The starting design is a 79-residue minibinder aimed at a bacterial Asp23/Gls24 family envelope stress response protein. Its first and third helices lie against the target's helices, while a short strand near its end pairs with a target strand. All structures and effects on binding described here are computed predictions, not laboratory measurements.

Target: MTENSRPPGKTTIAPEVLVSVARLTALGVPGVNRLATIPSEVERFFSRGMSEGIKITVENDHVYIDLYVILNRDVKVREVCRAIQQQVARAVSELVGMEVGRVNVHVEDVETGVTAN

Starting design: DNNPKLEFDSNSIFLRIILALLENFREKADSEDMKRMFKSLIEEAEELLKKNASDDEVKKFVEKIKELFKKFGFIHEDQ

In silico complex, binder last:
């Protein structure tokens, strides 16, 4: 029973491309100010790669995304978060062609004043 | 009932996101052929935004971008 030459039918992606898609998509939703930074104590103890407010895990051919965002003042937070989830899932599914398992949006703060780069 | 609703035009938001992605990738492109390709895609996205393109037109454009991502090695599919 030799099963040879069955090519794997799967999609692989450069990780920086997936991060770029998620980052730029979240930032493109009206009401999003910027991505938050994640506390380094958490990274040191249990997590790696959360410094940019984006955590992406690929498991069983599904993409799981956690986004940590700062929103603009005077936005409807629930509506903005829903839009982030929808647009990020759409971009990953349609532009990258990977299945999205979950997109979690964590609002870390609401902008209280003008913040420049 | 009488509460105003916040409306997000998902295609307009999506196309603006695609514009941002294309501009980012164009800036990072290593070859003039890729830079020209991304510039052409950006112009097409801008036209689709201006005319309030239909769902079908947006889907075809997105498929075109996905195929180009595969062609230039951003994503790989085994055959």
């Amino acid at each position: 029973m030799t099963e040879n030459s069955r090519p794997p039918g799967k999609t692989t992606i450069a990780p920086e491309v997936l991060v770029s898609v998620a980052r730029l998509t979240a930032l493109g939703v009206p009401g999003v100010n910027r991505l938050a930074t994640i506390p380094s104590e958490v990274e040191r103890f249990f997590s790696r790669g959360m410094s940019e407010g984006i955590k992406i895990t690929v498991e069983n051919d599904h993409v799981y995304i956690d986004l940590y965002v700062i929103l603009n003042r005077d936005v409807k937070v629930r509506e903005v978060c829903r839009a982030i989830q929808q647009q990020v899932a759409r971009a990953v599914s349609e532009l990258v062609g990977m299945e999205v398992g979950r997109v979690n949006v964590h609002v870390e703060d609401v902008e209280t004043g003008v913040t420049a780069n | 009932d009488n509460n105003p609703k916040l409306e997000f035009d998902s295609n307009s938001i999506f196309l603006r996101i695609i514009l941002a992605l294309l501009e980012n990738f164009r800036e990072k492109a290593d070859s003039e052929d890729m830079k020209r390709m991304f510039k052409s895609l950006i112009e097409e996205a801008e036209e689709l935004l201006k005319k309030n393109a239909s769902d079908d037109e947006v889907k075809k454009f997105v498929e075109k971008i996905k195929e180009l991502f595969k062609k230039f090695g951003f994503i790989h599919e085994d055959q």

The binder's first helix reaches from target P30 and Q87 to target L24 and S20, and its third helix rests on target E94 and L95. Binder F74 and H76 form backbone hydrogen bonds with target A14 and T12, respectively. Every change is made in the binder, and each variant is compared with the reference, the best design so far.

## Variant 1: position 17

Q: Binder I17, in the first helix, sits against target T25, G28 and Q87. Is I to Y at position 17 affinity-enhancing, affinity-reducing or neutral?

A: It is predicted to be strongly affinity-reducing and is dropped. No reliable bound arrangement emerges. Tyrosine is probably too large for a spot so close to the target's helix.

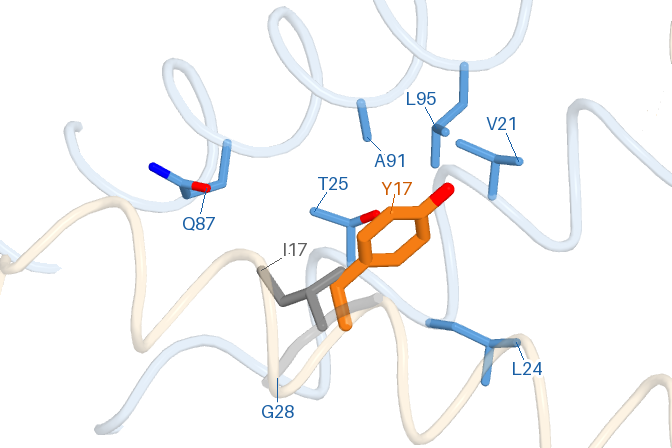
I to Y at position 17, with the old side chain gray, the new one orange, and target residues including T25, G28 and Q87 blue. In every panel, a dashed line is a polar contact in that particular model; the text counts only contacts that most of the models share.

## Variant 2: positions 14, 66, 74 and 78

Q: Binder F14 touches target R90, A91 and E94, and binder K66 meets target L95. Binder F74 contacts target A14 and V17, while binder D78 grazes target K10. What's the verdict on F to I at position 14, K to Q at 66, F to L at 74 and D to H at 78?

A: Unfavorable: predicted binding is much weaker, and the reference stays. The binder cannot be placed with confidence. Losing aromatic packing may matter, but the changes cannot be judged separately.

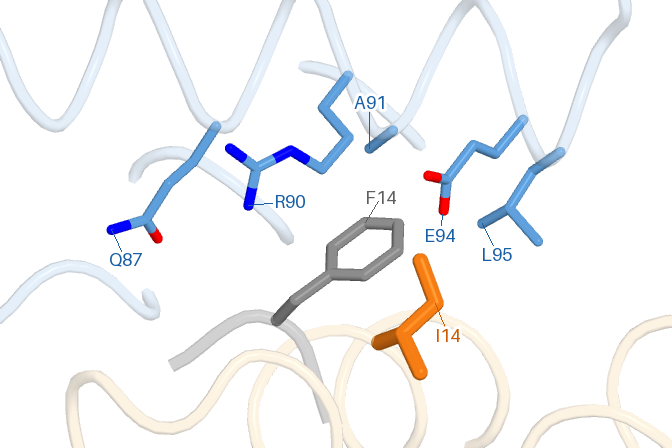
F to I at position 14, with target R90, A91 and E94.

## Variant 3: position 65

Q: Binder I65, in the third helix, leans on target L95. Does I to V at position 65 compromise binding?

A: It doesn't; it strengthens predicted binding, and this variant becomes the reference. Valine still touches target L95, which gains binder I18 as a neighbor and loses binder V62. Binder I75 leaves target I13. The smaller side chain may let the helices settle more comfortably.

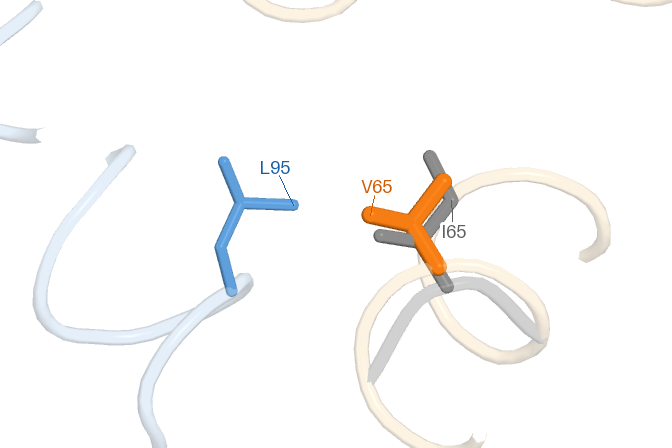
I to V at position 65, beside target L95.

## Variant 4: position 10

Q: Binder S10, early in the first helix, lightly touches target Q87 and R90. Does S to E at position 10 leave affinity intact?

A: Yes, computed affinity is about the same, and serine stays. Glutamate only brushes target Q86, Q87 and R90, so its charge apparently finds no firm partner.

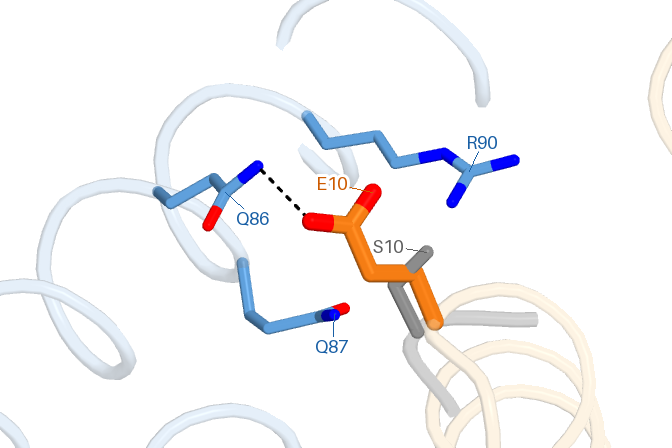
S to E at position 10, near target Q86, Q87 and R90.

## Variant 5: position 25

Q: Binder F25, in the first helix, covers target V17 and S20. Does F to V at position 25 give the target a stronger partner?

A: No, a far weaker one is predicted, so the reference holds. Valine makes no lasting contact, and binder F74 loses its backbone bond to target A14. Valine seems too short to span the gap.

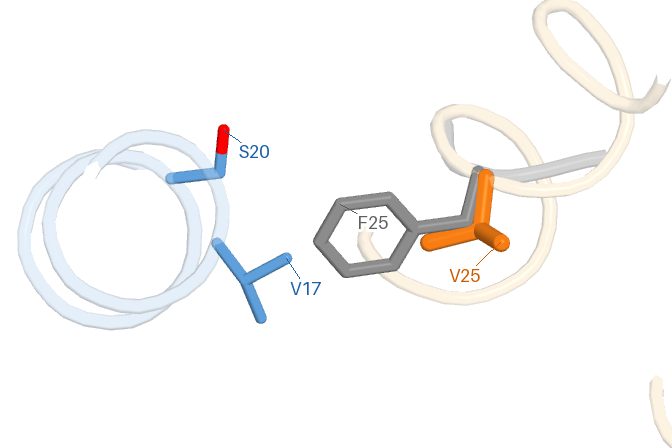
F to V at position 25, with target V17 and S20.

## Variant 6: position 24

Q: Binder N24, in the first helix, rests on target L24. True or false: with N to W at position 24, the variant and the reference bind about equally?

A: False; the variant is predicted to bind worse and is set aside. Tryptophan touches target S20 and L24, and binder L6 reaches target P30, but the bond from binder F74 to target A14 disappears. The bulky ring may shift the binder, trading a backbone bond for less useful packing.

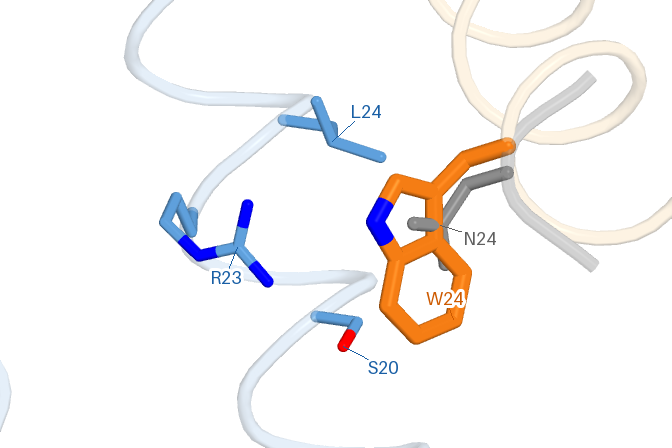
N to W at position 24, near target S20, R23 and L24.

## Variant 7: position 14

Q: Binder F14, in the first helix, nestles among target R90, A91, E94 and L95. How would you classify F to L at position 14?

A: As sharply affinity-reducing in the prediction, so phenylalanine stays. No dependable complex forms. Leucine is also hydrophobic, which suggests that this site needs the ring's size and flat shape.

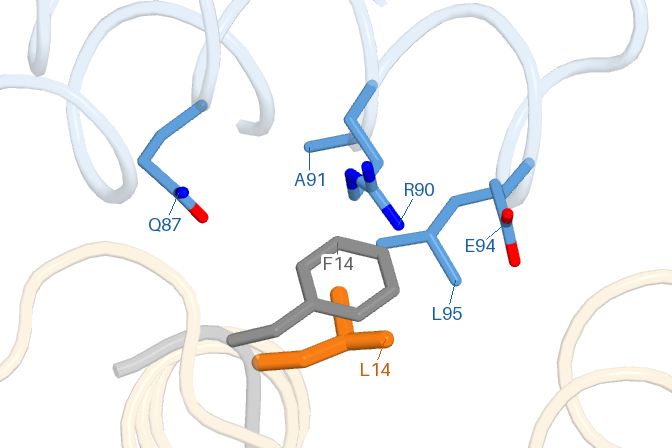
F to L at position 14, among target R90, A91, E94 and L95.

## Variant 8: position 66

Q: Binder K66, in the third helix, lies against target L95. What's the binding verdict on K to R at position 66?

A: Favorable: modelled binding is stronger, making this the new reference. Arginine keeps that contact and hydrogen-bonds to the backbone of target L95 and V96, while binder I75 regains target I13. Its forked tip probably suits the carbonyl oxygens exposed where a helix ends.

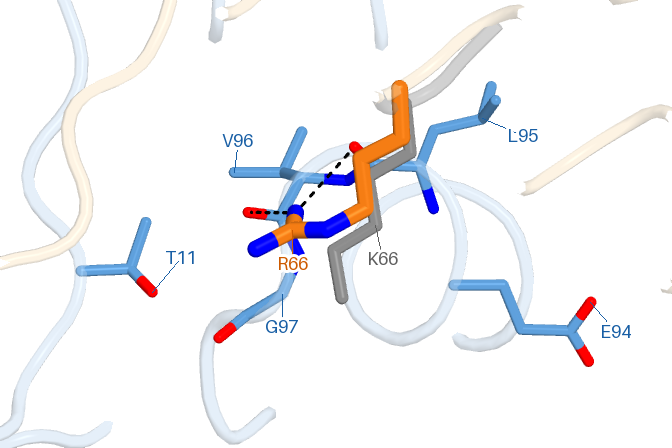
K to R at position 66, with target L95, V96 and G97.

## Variant 9: position 13

Q: Binder I13, in the first helix, touches target P30 and Q87. Does I to Q at position 13 compromise binding?

A: Yes, predicted binding is badly compromised, and the change is dropped. Glutamine keeps target Q87 and bonds to the backbone of target G28, but leaves P30. Binder S10, F14 and I17 also lose contacts. The new hydrogen bond apparently cannot repay the lost nonpolar packing.

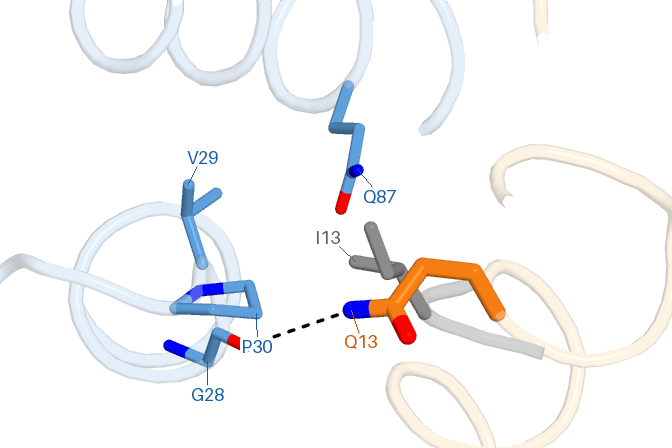
I to Q at position 13, near target G28, P30 and Q87.

## Variant 10: position 77

Q: Binder E77, in the strand, lies beside target T11. Does E to Y at position 77 leave affinity intact?

A: No, computed affinity drops, and the reference stays. Tyrosine still meets target T11, and binder F69 reaches target L95, but binder R66 loses its bond to target V96. That loss may explain the decline.

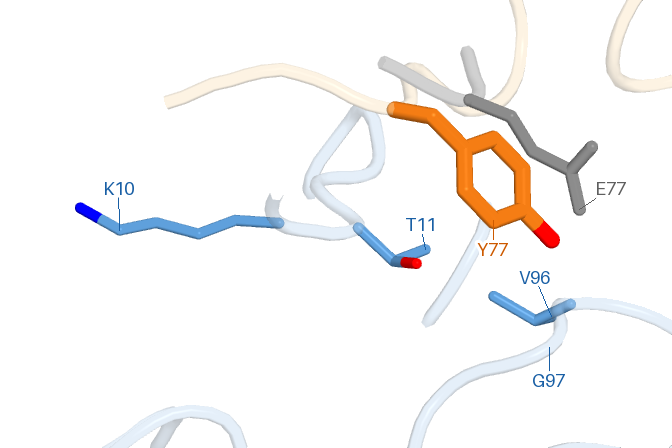
E to Y at position 77, with target K10, T11 and V96.

## Variant 11: position 11

Q: Binder N11, in the first helix, hydrogen-bonds to target R90. Does N to D at position 11 make a stronger partner?

A: No, an equivalent one is expected, so asparagine remains. Aspartate forms a salt bridge with target R90, but the cost of drawing charges away from water may cancel the gain.

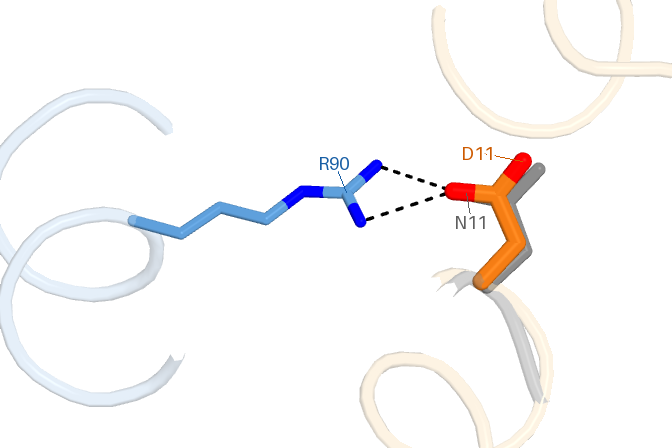
N to D at position 11, beside target R90.

## Variant 12: position 20

Q: Binder A20, in the first helix, just grazes target L24. True or false: A to I at position 20 leaves binding about equal?

A: True, as predicted here, and the change is not kept. Isoleucine sits against target L24, and binder L6 meets target P30. These added contacts do not explain why nothing improves.

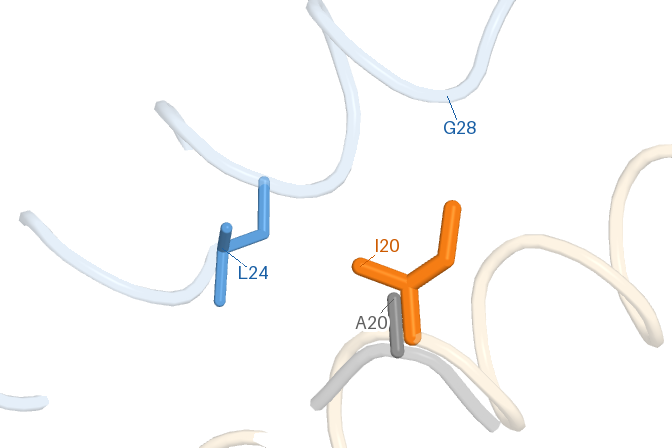
A to I at position 20, near target L24 and G28.

## Variant 13: position 62

Q: Binder V62, in the third helix, contacts target E94 and L95. Is V to I at position 62 enhancing, reducing or neutral?

A: Neutral for modelled affinity, so valine stays. Isoleucine keeps both contacts and binder F69 gains target L95, but binder F14 loses target E94 and L95, and binder S10 loses its bond to target R90. Gains and losses plausibly balance.

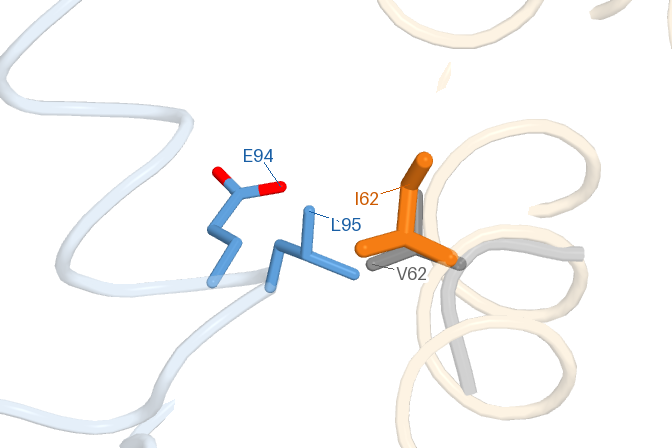
V to I at position 62, with target E94 and L95.

## Variant 14: positions 14, 24, 78 and 79

Q: Binder F14 sits among target R90, A91, E94 and L95, and binder N24 touches target L24. Binder D78 makes backbone bonds with target G9 and K10, while binder Q79 grazes target G9. What's the verdict on F to R at position 14, N to D at 24, D to Y at 78 and Q to E at 79?

A: Unfavorable: much weaker binding is predicted, and none is kept. Arginine forms a salt bridge with target E94 but approaches the like-charged target R90, which loses its bonds to binder S10 and N11. Binder Y78 loses hold, and binder D24 and E79 only brush the target. Repulsion and lost strand pairing may both contribute.

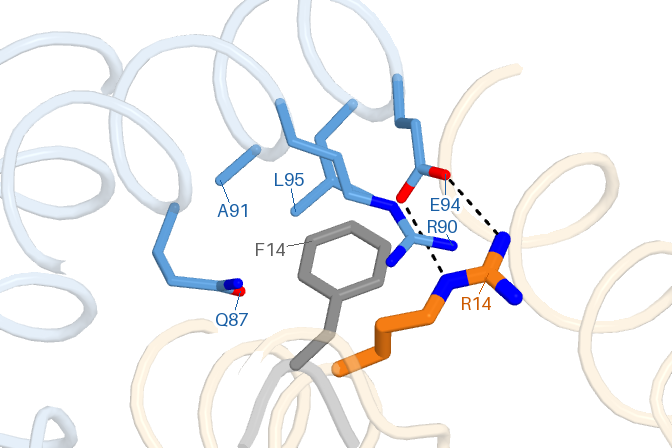
F to R at position 14, near target R90 and E94.

## Variant 15: position 25

Q: In the current reference, binder F25 rests on target V17. Does F to N at position 25 compromise binding?

A: Yes, severely according to the prediction, so the reference holds. Asparagine scarcely reaches target V17, and binder I17 leaves target G28. As with valine, a smaller side chain seems unable to replace the ring.

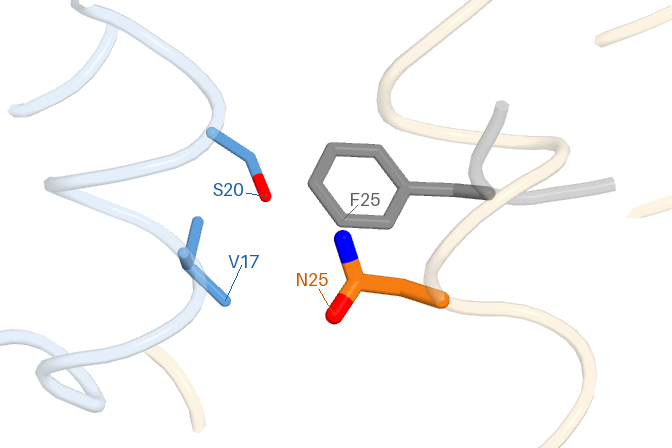
F to N at position 25, with target V17 and S20.

## Variant 16: position 66

Q: Binder R66 lies on target L95 and bonds to the backbone of target L95 and V96. Does R to T at position 66 leave affinity intact?

A: No, predicted affinity drops steeply, and arginine stays. The binder's placement becomes uncertain. Threonine is probably too short to reach that backbone, and it is also less suited to a helix.

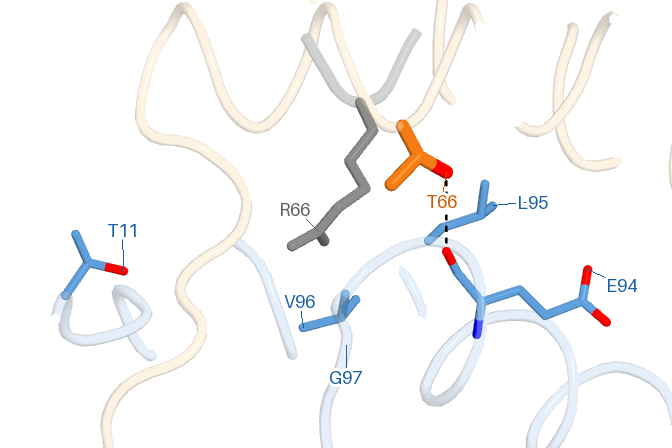
R to T at position 66, near target L95, V96 and G97.

## Variant 17: positions 12, 21, 55 and 75

Q: Binder S12 and D55, in the first and third helices, make no lasting target contact. Binder L21 touches target V21 and L24, and binder I75 touches target I13 and V96. Do S to L at position 12, L to I at 21, D to H at 55 and I to V at 75 make a stronger partner?

A: Yes, a stronger partner is predicted, and it becomes the reference. Binder I21 keeps the old contacts and adds target L95, as does binder F69. Binder V75 retains target I13, binder H55 grazes target R90, and binder L12 has no regular partner. Binder F14 exchanges target E94 for Q87. Closer packing around target L95 may help, but no single change can take the credit.

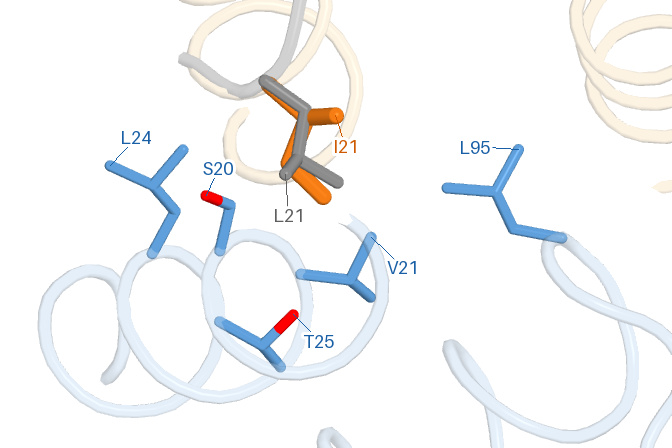
L to I at position 21, with target V21, L24 and L95.

## Variant 18: positions 14, 62, 74 and 77

Q: Binder F14 touches target Q87, R90 and A91, and binder V62 meets target E94 and L95. Binder F74 holds target A14 and V17, while binder E77 grazes target K10 and T11. True or false: F to Y at position 14, V to T at 62, F to V at 74 and E to I at 77 leave binding about equal?

A: False; the variant is predicted to bind far worse and is dropped. Binder Y14 hydrogen-bonds to target E94, binder T62 keeps its neighbors, and binder I77 grazes target T11. Binder V74 loses the bond to target A14 and barely reaches V17, while binder R66 loses its bond to target V96. These losses may matter, though the cause is not isolated.

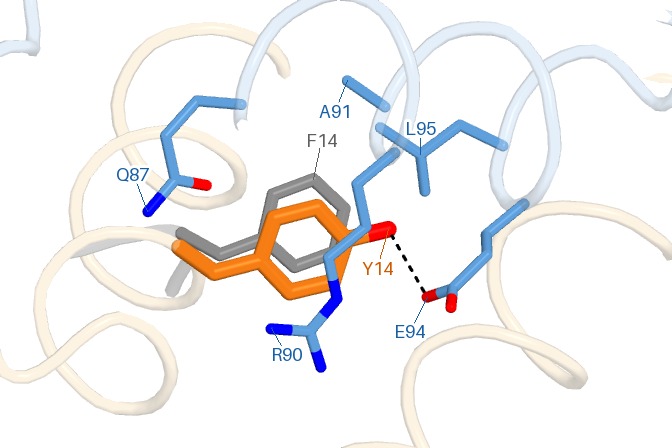
F to Y at position 14, among target R90, A91 and E94.

## What this target wants

The best design is variant 17, predicted to bind far better than the start. It carries I to V at position 65, K to R at 66, S to L at 12, L to I at 21, D to H at 55 and I to V at 75.

Final design: DNNPKLEFDSNLIFLRIILAILENFREKADSEDMKRMFKSLIEEAEELLKKNASHDEVKKFVEKVRELFKKFGFVHEDQ

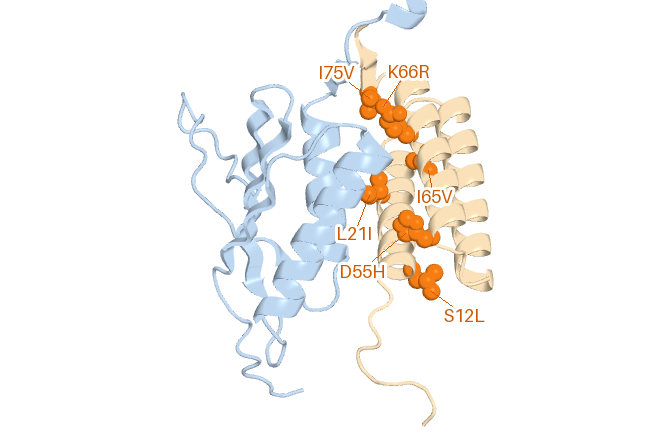
The final complex, with the target pale blue, the binder pale orange and side chains that differ from the start as orange spheres.

The predictions favor a closely fitted hydrophobic face on the binder's first helix: isoleucine at 13 against target P30, isoleucine at 17 against target T25 and G28, and an aliphatic residue at 21 against target V21 and L24. They favor phenylalanine at 14, beside target R90 and A91, and at 25, over target V17.

On the third helix, they favor compact nonpolar residues around target L95, with valine at 65 and either valine or isoleucine at 62, plus arginine at 66 to reach the target's backbone. Binder F74, H76 and D78 complete the modelled interface through backbone bonds to target A14, T12 and K10.

Negative charge at binder position 10 or 11 brings no predicted gain. The predictions argue against shrinking the rings at 14 and 25, placing large aromatics at 17, 24 or 77, making 13 polar, or shortening the side chain at 66.